Biochemist: The target is an ACT domain-containing protein from unclassified Hyphomicrobiales, possibly just one domain of it.

Target sequence: MAELVVKIDNDDAPSGVHSPVAAFKVAEDYGLTLEAIHPESADPNLARWFHVSTSDTQKLQMIADVLRNVPGVSAAYIKPSAELP

Starting nanobody, numbered sequentially: EVQLQESGGGLVQAGGSLRLSCAASGRTESIFFMGWFRQAPGKEREFVAEINRVTGNTYYADSVKGRFTISRDNAKNTVYLQMNSLKPEDTAVYYCAAFALDNPPQYYWGQGTQVTVSS

In silico complex, binder last:
């Protein structure tokens, strides 16, 4: 299983372009669902992080590349495999 | 921003057991995974075990499955590695690692604790 982590800044809340909808749409187009890591946190440094796990590592790489270009996404990283930094 | 302190290493005979501990401090709320890597002399650092701090899911290298168990105490921001049926091949410096949701996300590392398994 590989893990993708995505930070979605929604400081432009009146703008639909910078809402999490665009990032969720990208994941859904690849058959995946982004889920909040800390759904009950009010701390923006925690609440803005989302993740998804899948065994399809090529799919995660493609999604991460697309997500880095979506307005409102400030980070899209595949957690390194459990091998060396 | 995240500091890790390992303890519990030492010398043990083959077949024996040790329990490693790693206490996290600093911005511990940002830690998504915690776990253990190890490095034997002349070899590259390798993955041993990790736990997802949010879901509780655990992950192990094939070489340690069935012998090592990772667990957590979220109240103490601590993870443990119970190492049973130790072999000389397990001799290494064991490093605590935390994957934190910084910007960018990154691993933080402890200073390491020596585990030596004599035959």
């Amino acid at each position: 299983m590989a893990e993708l982590v995505v930070k979605i800044d929604n400081d432009d809340a009146p703008s639909g372009v910078h809402s999490p909808v665009a990032a969720f749409k990208v994941a859904e187009d690849y058959g995946l669902t982004l889920e909040a890591i800390h759904p009950e946190s009010a701390d923006p440094n925690l609440a803005r992080w989302f993740h998804v796990s899948t065994s399809d590592t090529q799919k995660l790489q493609m999604i991460a590349d697309v997500l880095r270009n979506v307005p409102g996404v400030s980070a899209a990283y595949i957690k390194p495999s459990a091998e060396l930094p | 921003e995240v500091q890790l302190q390992e303890s519990g290493g030492g010398l043990v005979q083959a077949g024996g057991s040790l329990r490693l501990s790693c206490a996290a401090s600093g911005r511990t709320e940002s830690i998504f995974f915690m776990g253990w890597f190890r490095q034997a002399p002349g070899k590259e650092r390798e993955f041993v075990a990790e736990i997802n701090r949010v879901t509780g899911n655990t992950y192990y290298a094939d070489s340690v499955k069935g012998r090592f168990t990772i667990s957590r105490d979220n109240a103490k921001n601590t993870v443990y590695l119970q190492m049973n049926s130790l072999k000389p091949e397990d001799t290494a410096v064991y490093y605590c690692a935390a994957f934190a949701l910084d910007n960018p996300p990154q691993y933080y590392w402890g200073q390491g604790t020596q585990v030596t398994v004599s035959s």

Structural biologist: None of these binders has been made or assayed, so every structure and binding effect is a prediction.

Biochemist: What happens with R27Y, F33P and V54A in the nanobody?

Structural biologist: Predicted affinity falls. In the starting design, our reference, CDR1's F33 rests against target E3 and K79, while R27 and V54 only graze the target. Proline removes the aromatic ring and constrains the backbone, making it a suspect, but the mutant has no reliable pose to inspect.

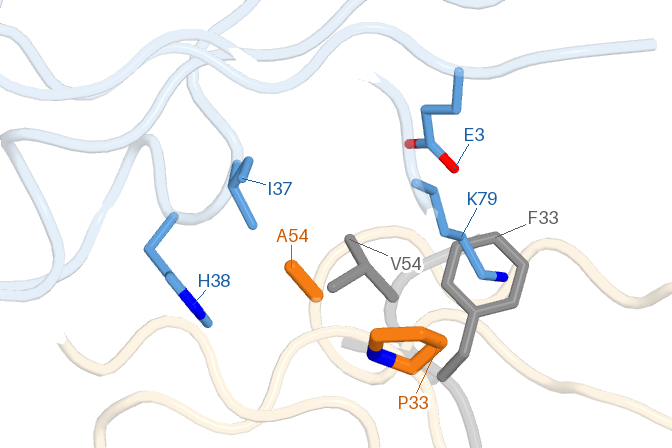
V54A and F33P near target E3, I37, H38 and K79, with old side chains gray, new ones orange and target residues blue. Each close-up shows one of several predicted models, with close polar atoms joined by dashes; the discussion ignores those that don't recur across predictions.

Biochemist: And F32H, F33D and P104K?

Structural biologist: Again predicted affinity falls, with no dependable pose. Binder F32 covers target E3, V5, I37 and H51, and CDR3's P104 meets target Y77. Histidine is less hydrophobic, and aspartate at 33 could repel target E3, though the effects cannot be separated.

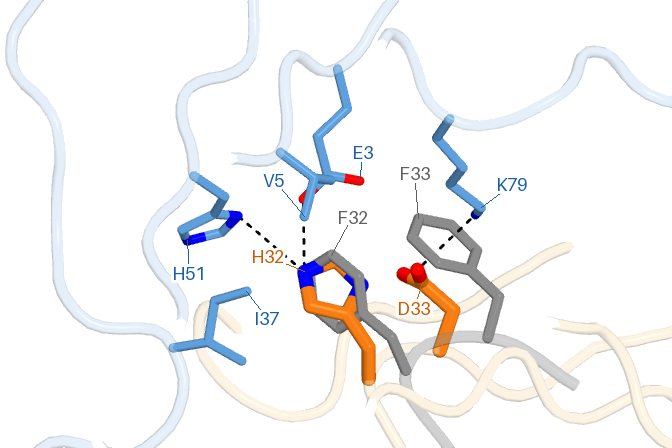
F32H and F33D beside target E3, V5, I37, H51 and K79.

Biochemist: Suppose F32H comes with E50Q instead?

Structural biologist: That lowers predicted affinity too. E50, in CDR2, forms a salt bridge with target K79, which neutral glutamine cannot reproduce. The mutant's placement is uncertain, and either substitution could be responsible.

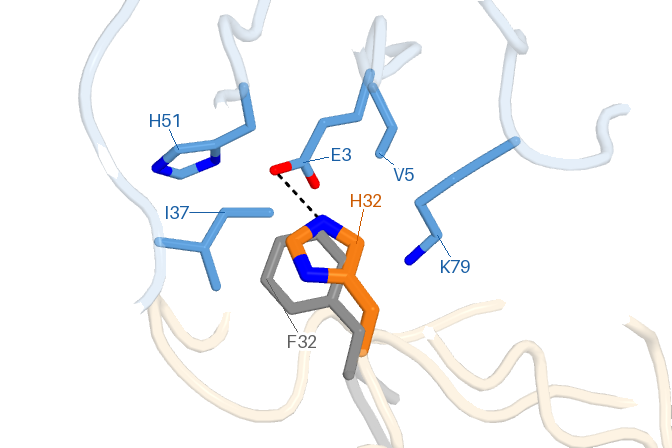
F32H with target E3, V5, I37, H51 and K79.

Biochemist: What about E50D with L101V?

Structural biologist: Predicted affinity drops. CDR3's L101 sits against hydrophobic target residues V5, I37 and W49. Both substitutions keep the chemistry but shorten the side chain, so reach may matter, although no convincing pose emerges to confirm it.

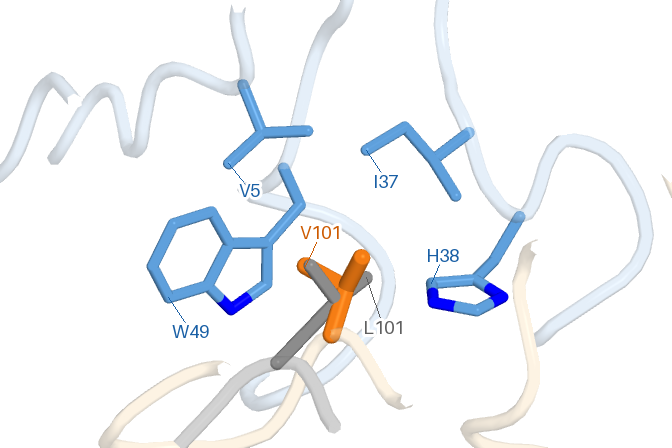
L101V near target V5, I37, H38 and W49.

Biochemist: How do F32Q and L101A fare?

Structural biologist: The predicted affinity is lower, and the pose unresolved. Binder F32 and L101 share target V5 and I37, so a polar amide and a lone methyl probably leave that greasy patch poorly covered.

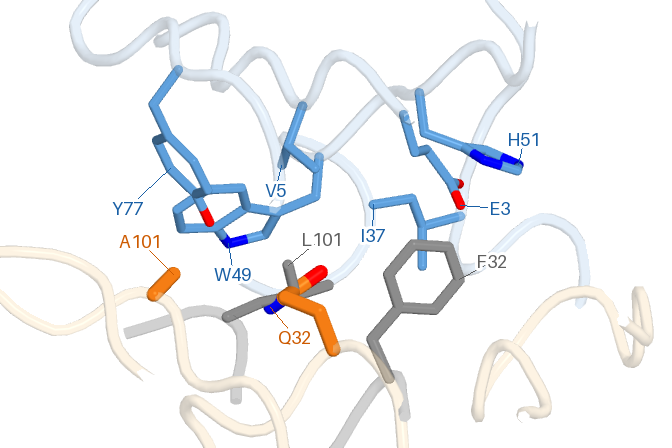
F32Q and L101A around target E3, V5, I37, W49, H51 and Y77.

Biochemist: What do F99L and L101F do?

Structural biologist: They reduce predicted affinity. CDR3's F99 lies against target K79 and P80, and leucine lacks its flat face, while a ring at 101 might crowd the target. Without a trustworthy pose, I can only infer that shape matters alongside hydrophobicity.

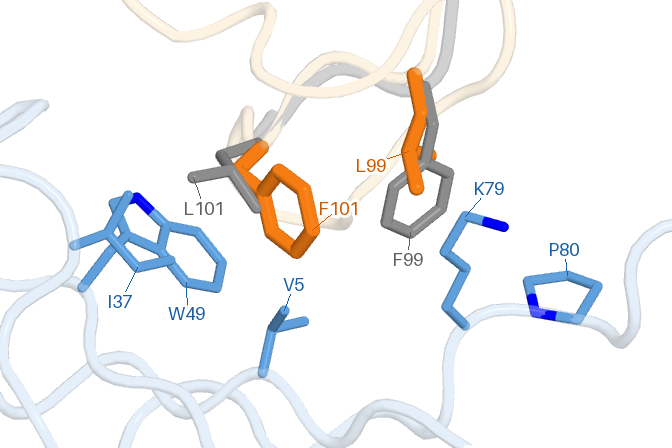
L101F and F99L, overlaid on the earlier pose, near target V5, I37, W49, K79 and P80.

Biochemist: And R27Y with F33L?

Structural biologist: Here predicted affinity falls, and the binder finds no settled position. Its R27 only brushes target N45, so losing the F33 ring against target E3 and K79 is the likelier cause.

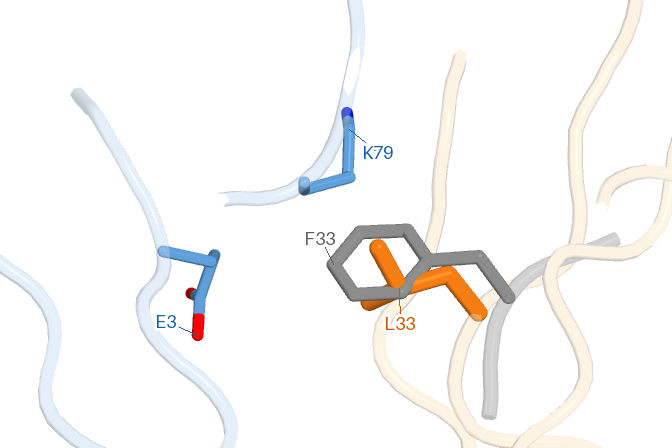
F33L beside target E3 and K79.

Biochemist: What comes of S30K and F32M?

Structural biologist: A fall in predicted affinity. Binder S30 hardly reaches target L46, whereas F32 is well engaged. Flexible methionine may be a poor replacement for a rigid ring, but the pose is too doubtful to say.

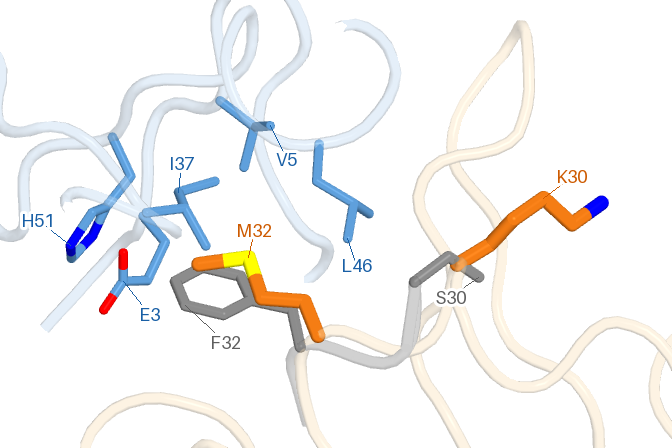
F32M and S30K with target E3, V5, I37, L46 and H51.

Biochemist: What about F32Y, F33Y and N103D?

Structural biologist: Predicted affinity rises, and this mutant becomes the reference. Both tyrosines hydrogen-bond to target E3, while Y32 still covers target V5 and I37 and Y33 still meets target K79. Tyrosine plausibly suits a carboxylate beside nonpolar surface because it adds a donor to the ring. CDR3's D103 now skims target K7 and S74, and binder Y107 gains a hydrogen bond to the target's P80 backbone. Some packing goes, including binder L101 against target I37. No substitution can take sole credit.

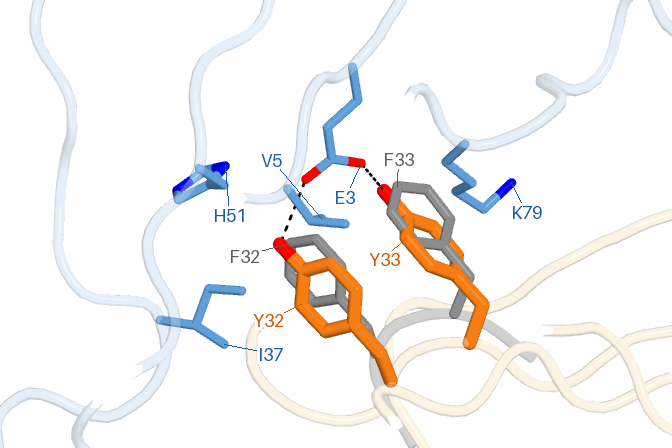
F32Y and F33Y near target E3, V5, I37, H51 and K79.

Biochemist: From there, what do Y32G, V54Y and F99N do?

Structural biologist: Predicted affinity falls sharply, leaving no credible pose. Glycine removes the ring and hydroxyl facing target E3, and asparagine replaces the ring against target Y77 and K79. Extra bulk at 54, near target I37 and H38, could also contribute.

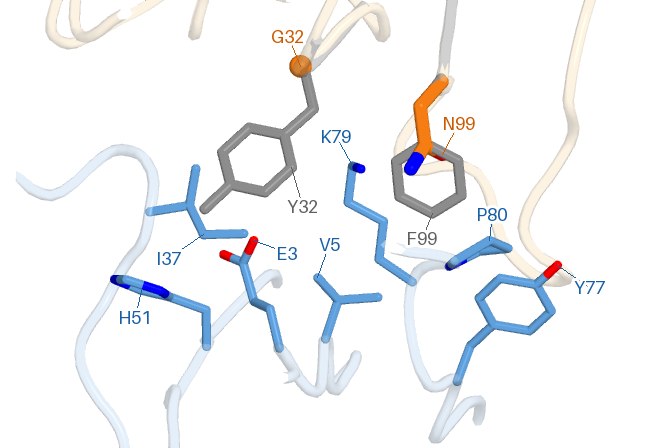
Y32G and F99N, overlaid on the earlier pose, with target E3, V5, I37, H51, Y77, K79 and P80.

Biochemist: And V54I with L101V?

Structural biologist: The drop in predicted affinity is large. Binder V54 is marginal to the interface, while L101 contacts target V5 and W49. Valine may again be too short, though the placement is unreliable and isoleucine may share the blame.

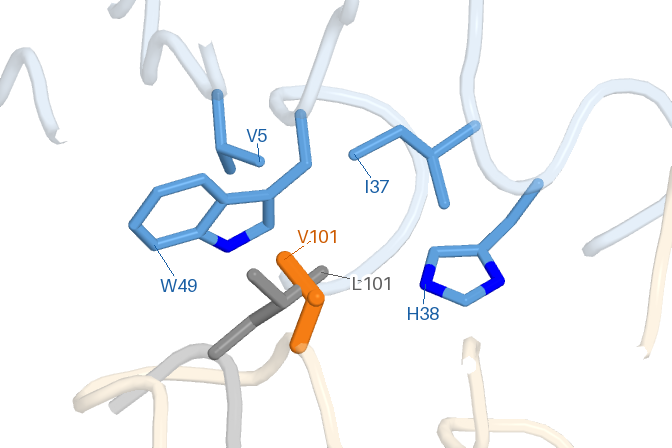
L101V beside target V5, I37, H38 and W49.

Biochemist: How about R53W and N57S?

Structural biologist: Predicted affinity goes up, making this the reference. Neither CDR2 position touches the target consistently, before or after. Binder L101 regains target I37, while framework F37 loses target L84 and binder Y107 loses its backbone hydrogen bond. These contacts do not explain the gain.

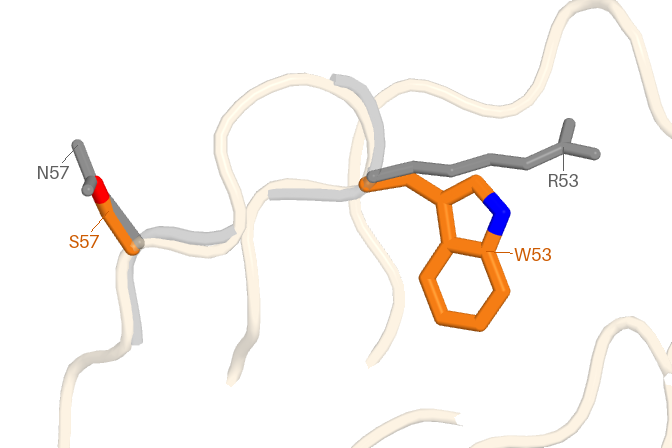
R53W and N57S, with no target residue close enough to draw.

Biochemist: What follows from A100L and P104K?

Structural biologist: A rise in predicted affinity, so both carry forward. These CDR3 positions go from no stable contact to lightly touching target Y77. The backbone of binder D102 now hydrogen-bonds to Y77, and binder F99 meets target P80. Meanwhile, binder Y32 and L101 leave target V5, and binder P105 leaves target W49. The loop may be settling differently, perhaps helped by losing proline, although P104K also appeared in an earlier mutant with lower predicted affinity.

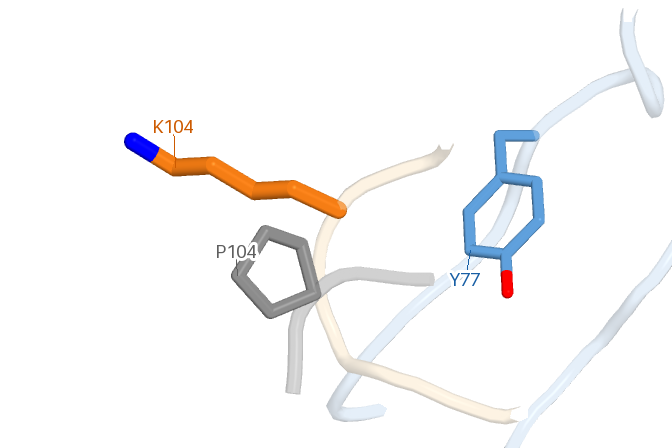
P104K next to target Y77.

Biochemist: And Y32F with D103Y?

Structural biologist: Predicted affinity falls steeply. In the reference, Y32 hydrogen-bonds to target E3 and D103 now forms a salt bridge with target K7. The substitutions remove the hydroxyl and the charge, and no firm pose remains, so either loss may matter.

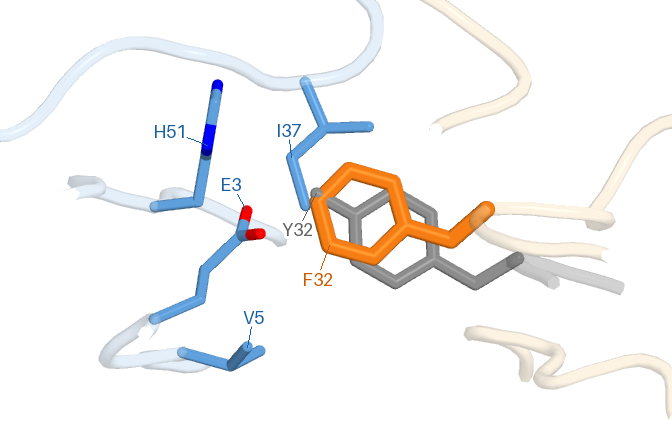
Y32F near target E3, V5, I37 and H51.

Biochemist: What happens with Y33F and L101V?

Structural biologist: There is a large fall in predicted affinity. F33 still lies against target E3 and K79 but cannot donate the hydrogen bond, and V101 keeps target W49 but loses I37. Binder V54 also leaves target H38. New packing by binder E29 and Y32 apparently fails to compensate.

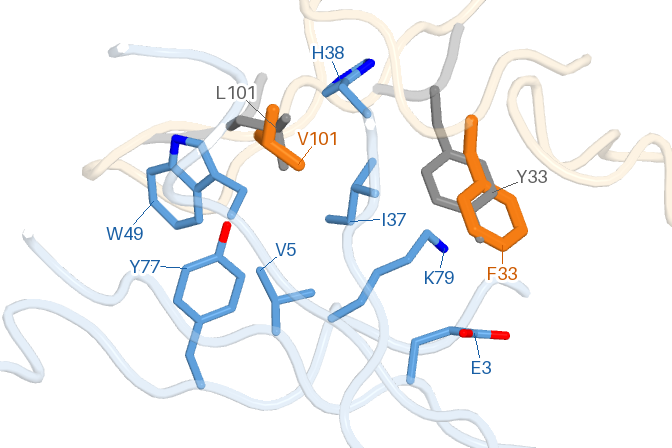
L101V and Y33F with target E3, V5, I37, H38, W49, Y77 and K79.

Biochemist: And S30A with E50I?

Structural biologist: Predicted affinity drops heavily, with no well-defined pose. Binder S30 has no lasting target contact, whereas isoleucine at 50 cannot pair with target K79. Losing that salt bridge is the likelier explanation.

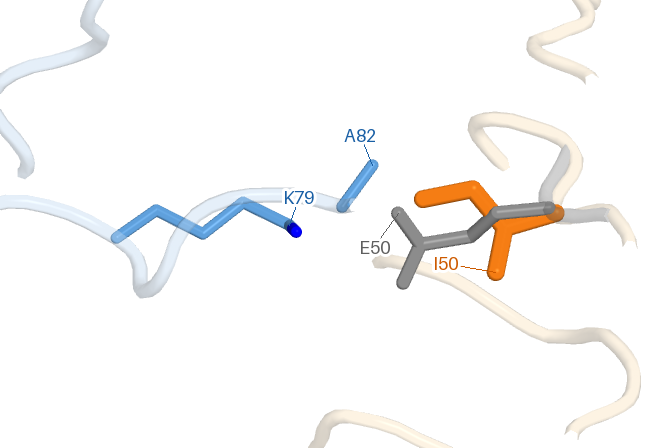
E50I, overlaid on the earlier pose, near target K79 and A82.

Biochemist: Which design is best overall?

Structural biologist: The one carrying F32Y, F33Y, R53W, N57S, A100L, N103D and P104K. Its predicted affinity is far above the start's, though the modelled interface is only moderately confident.

Final sequence: EVQLQESGGGLVQAGGSLRLSCAASGRTESIYYMGWFRQAPGKEREFVAEINWVTGSTYYADSVKGRFTISRDNAKNTVYLQMNSLKPEDTAVYYCAAFLLDDKPQYYWGQGTQVTVSS

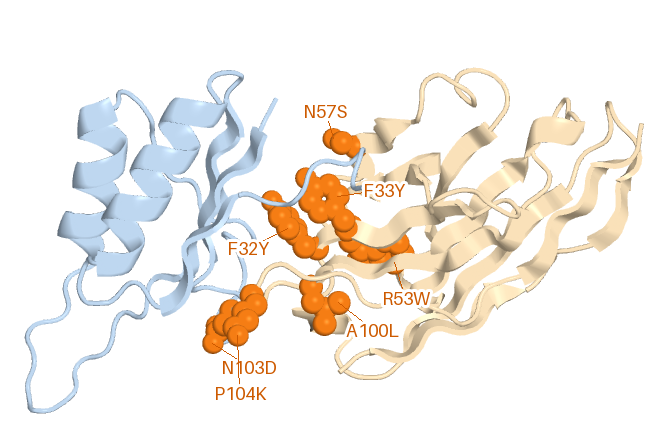
The final complex, with the target pale blue, the binder pale orange and side chains that differ from the start as orange spheres.

Biochemist: So what does this target want from a binder?

Structural biologist: The predictions favor tyrosines at binder positions 32 and 33, offering hydroxyls to target E3 and rings to target I37 and K79. They favor acidic partners for the target's lysines: glutamate at 50 for K79 and aspartate at 103 for K7. Binder Y107 also hydrogen-bonds to K79. In CDR3, phenylalanine at 99 and proline at 105 cover target Y77 and P80, the backbone at 102 bonds to Y77, and leucine at 101 spans target I37 and W49.

The predictions argue against removing the rings at 32, 33 or 99, dropping the tyrosine hydroxyls, shortening or neutralizing E50, removing the charge at 103, and resizing L101. Every mutant combines substitutions, so each individual preference remains an inference.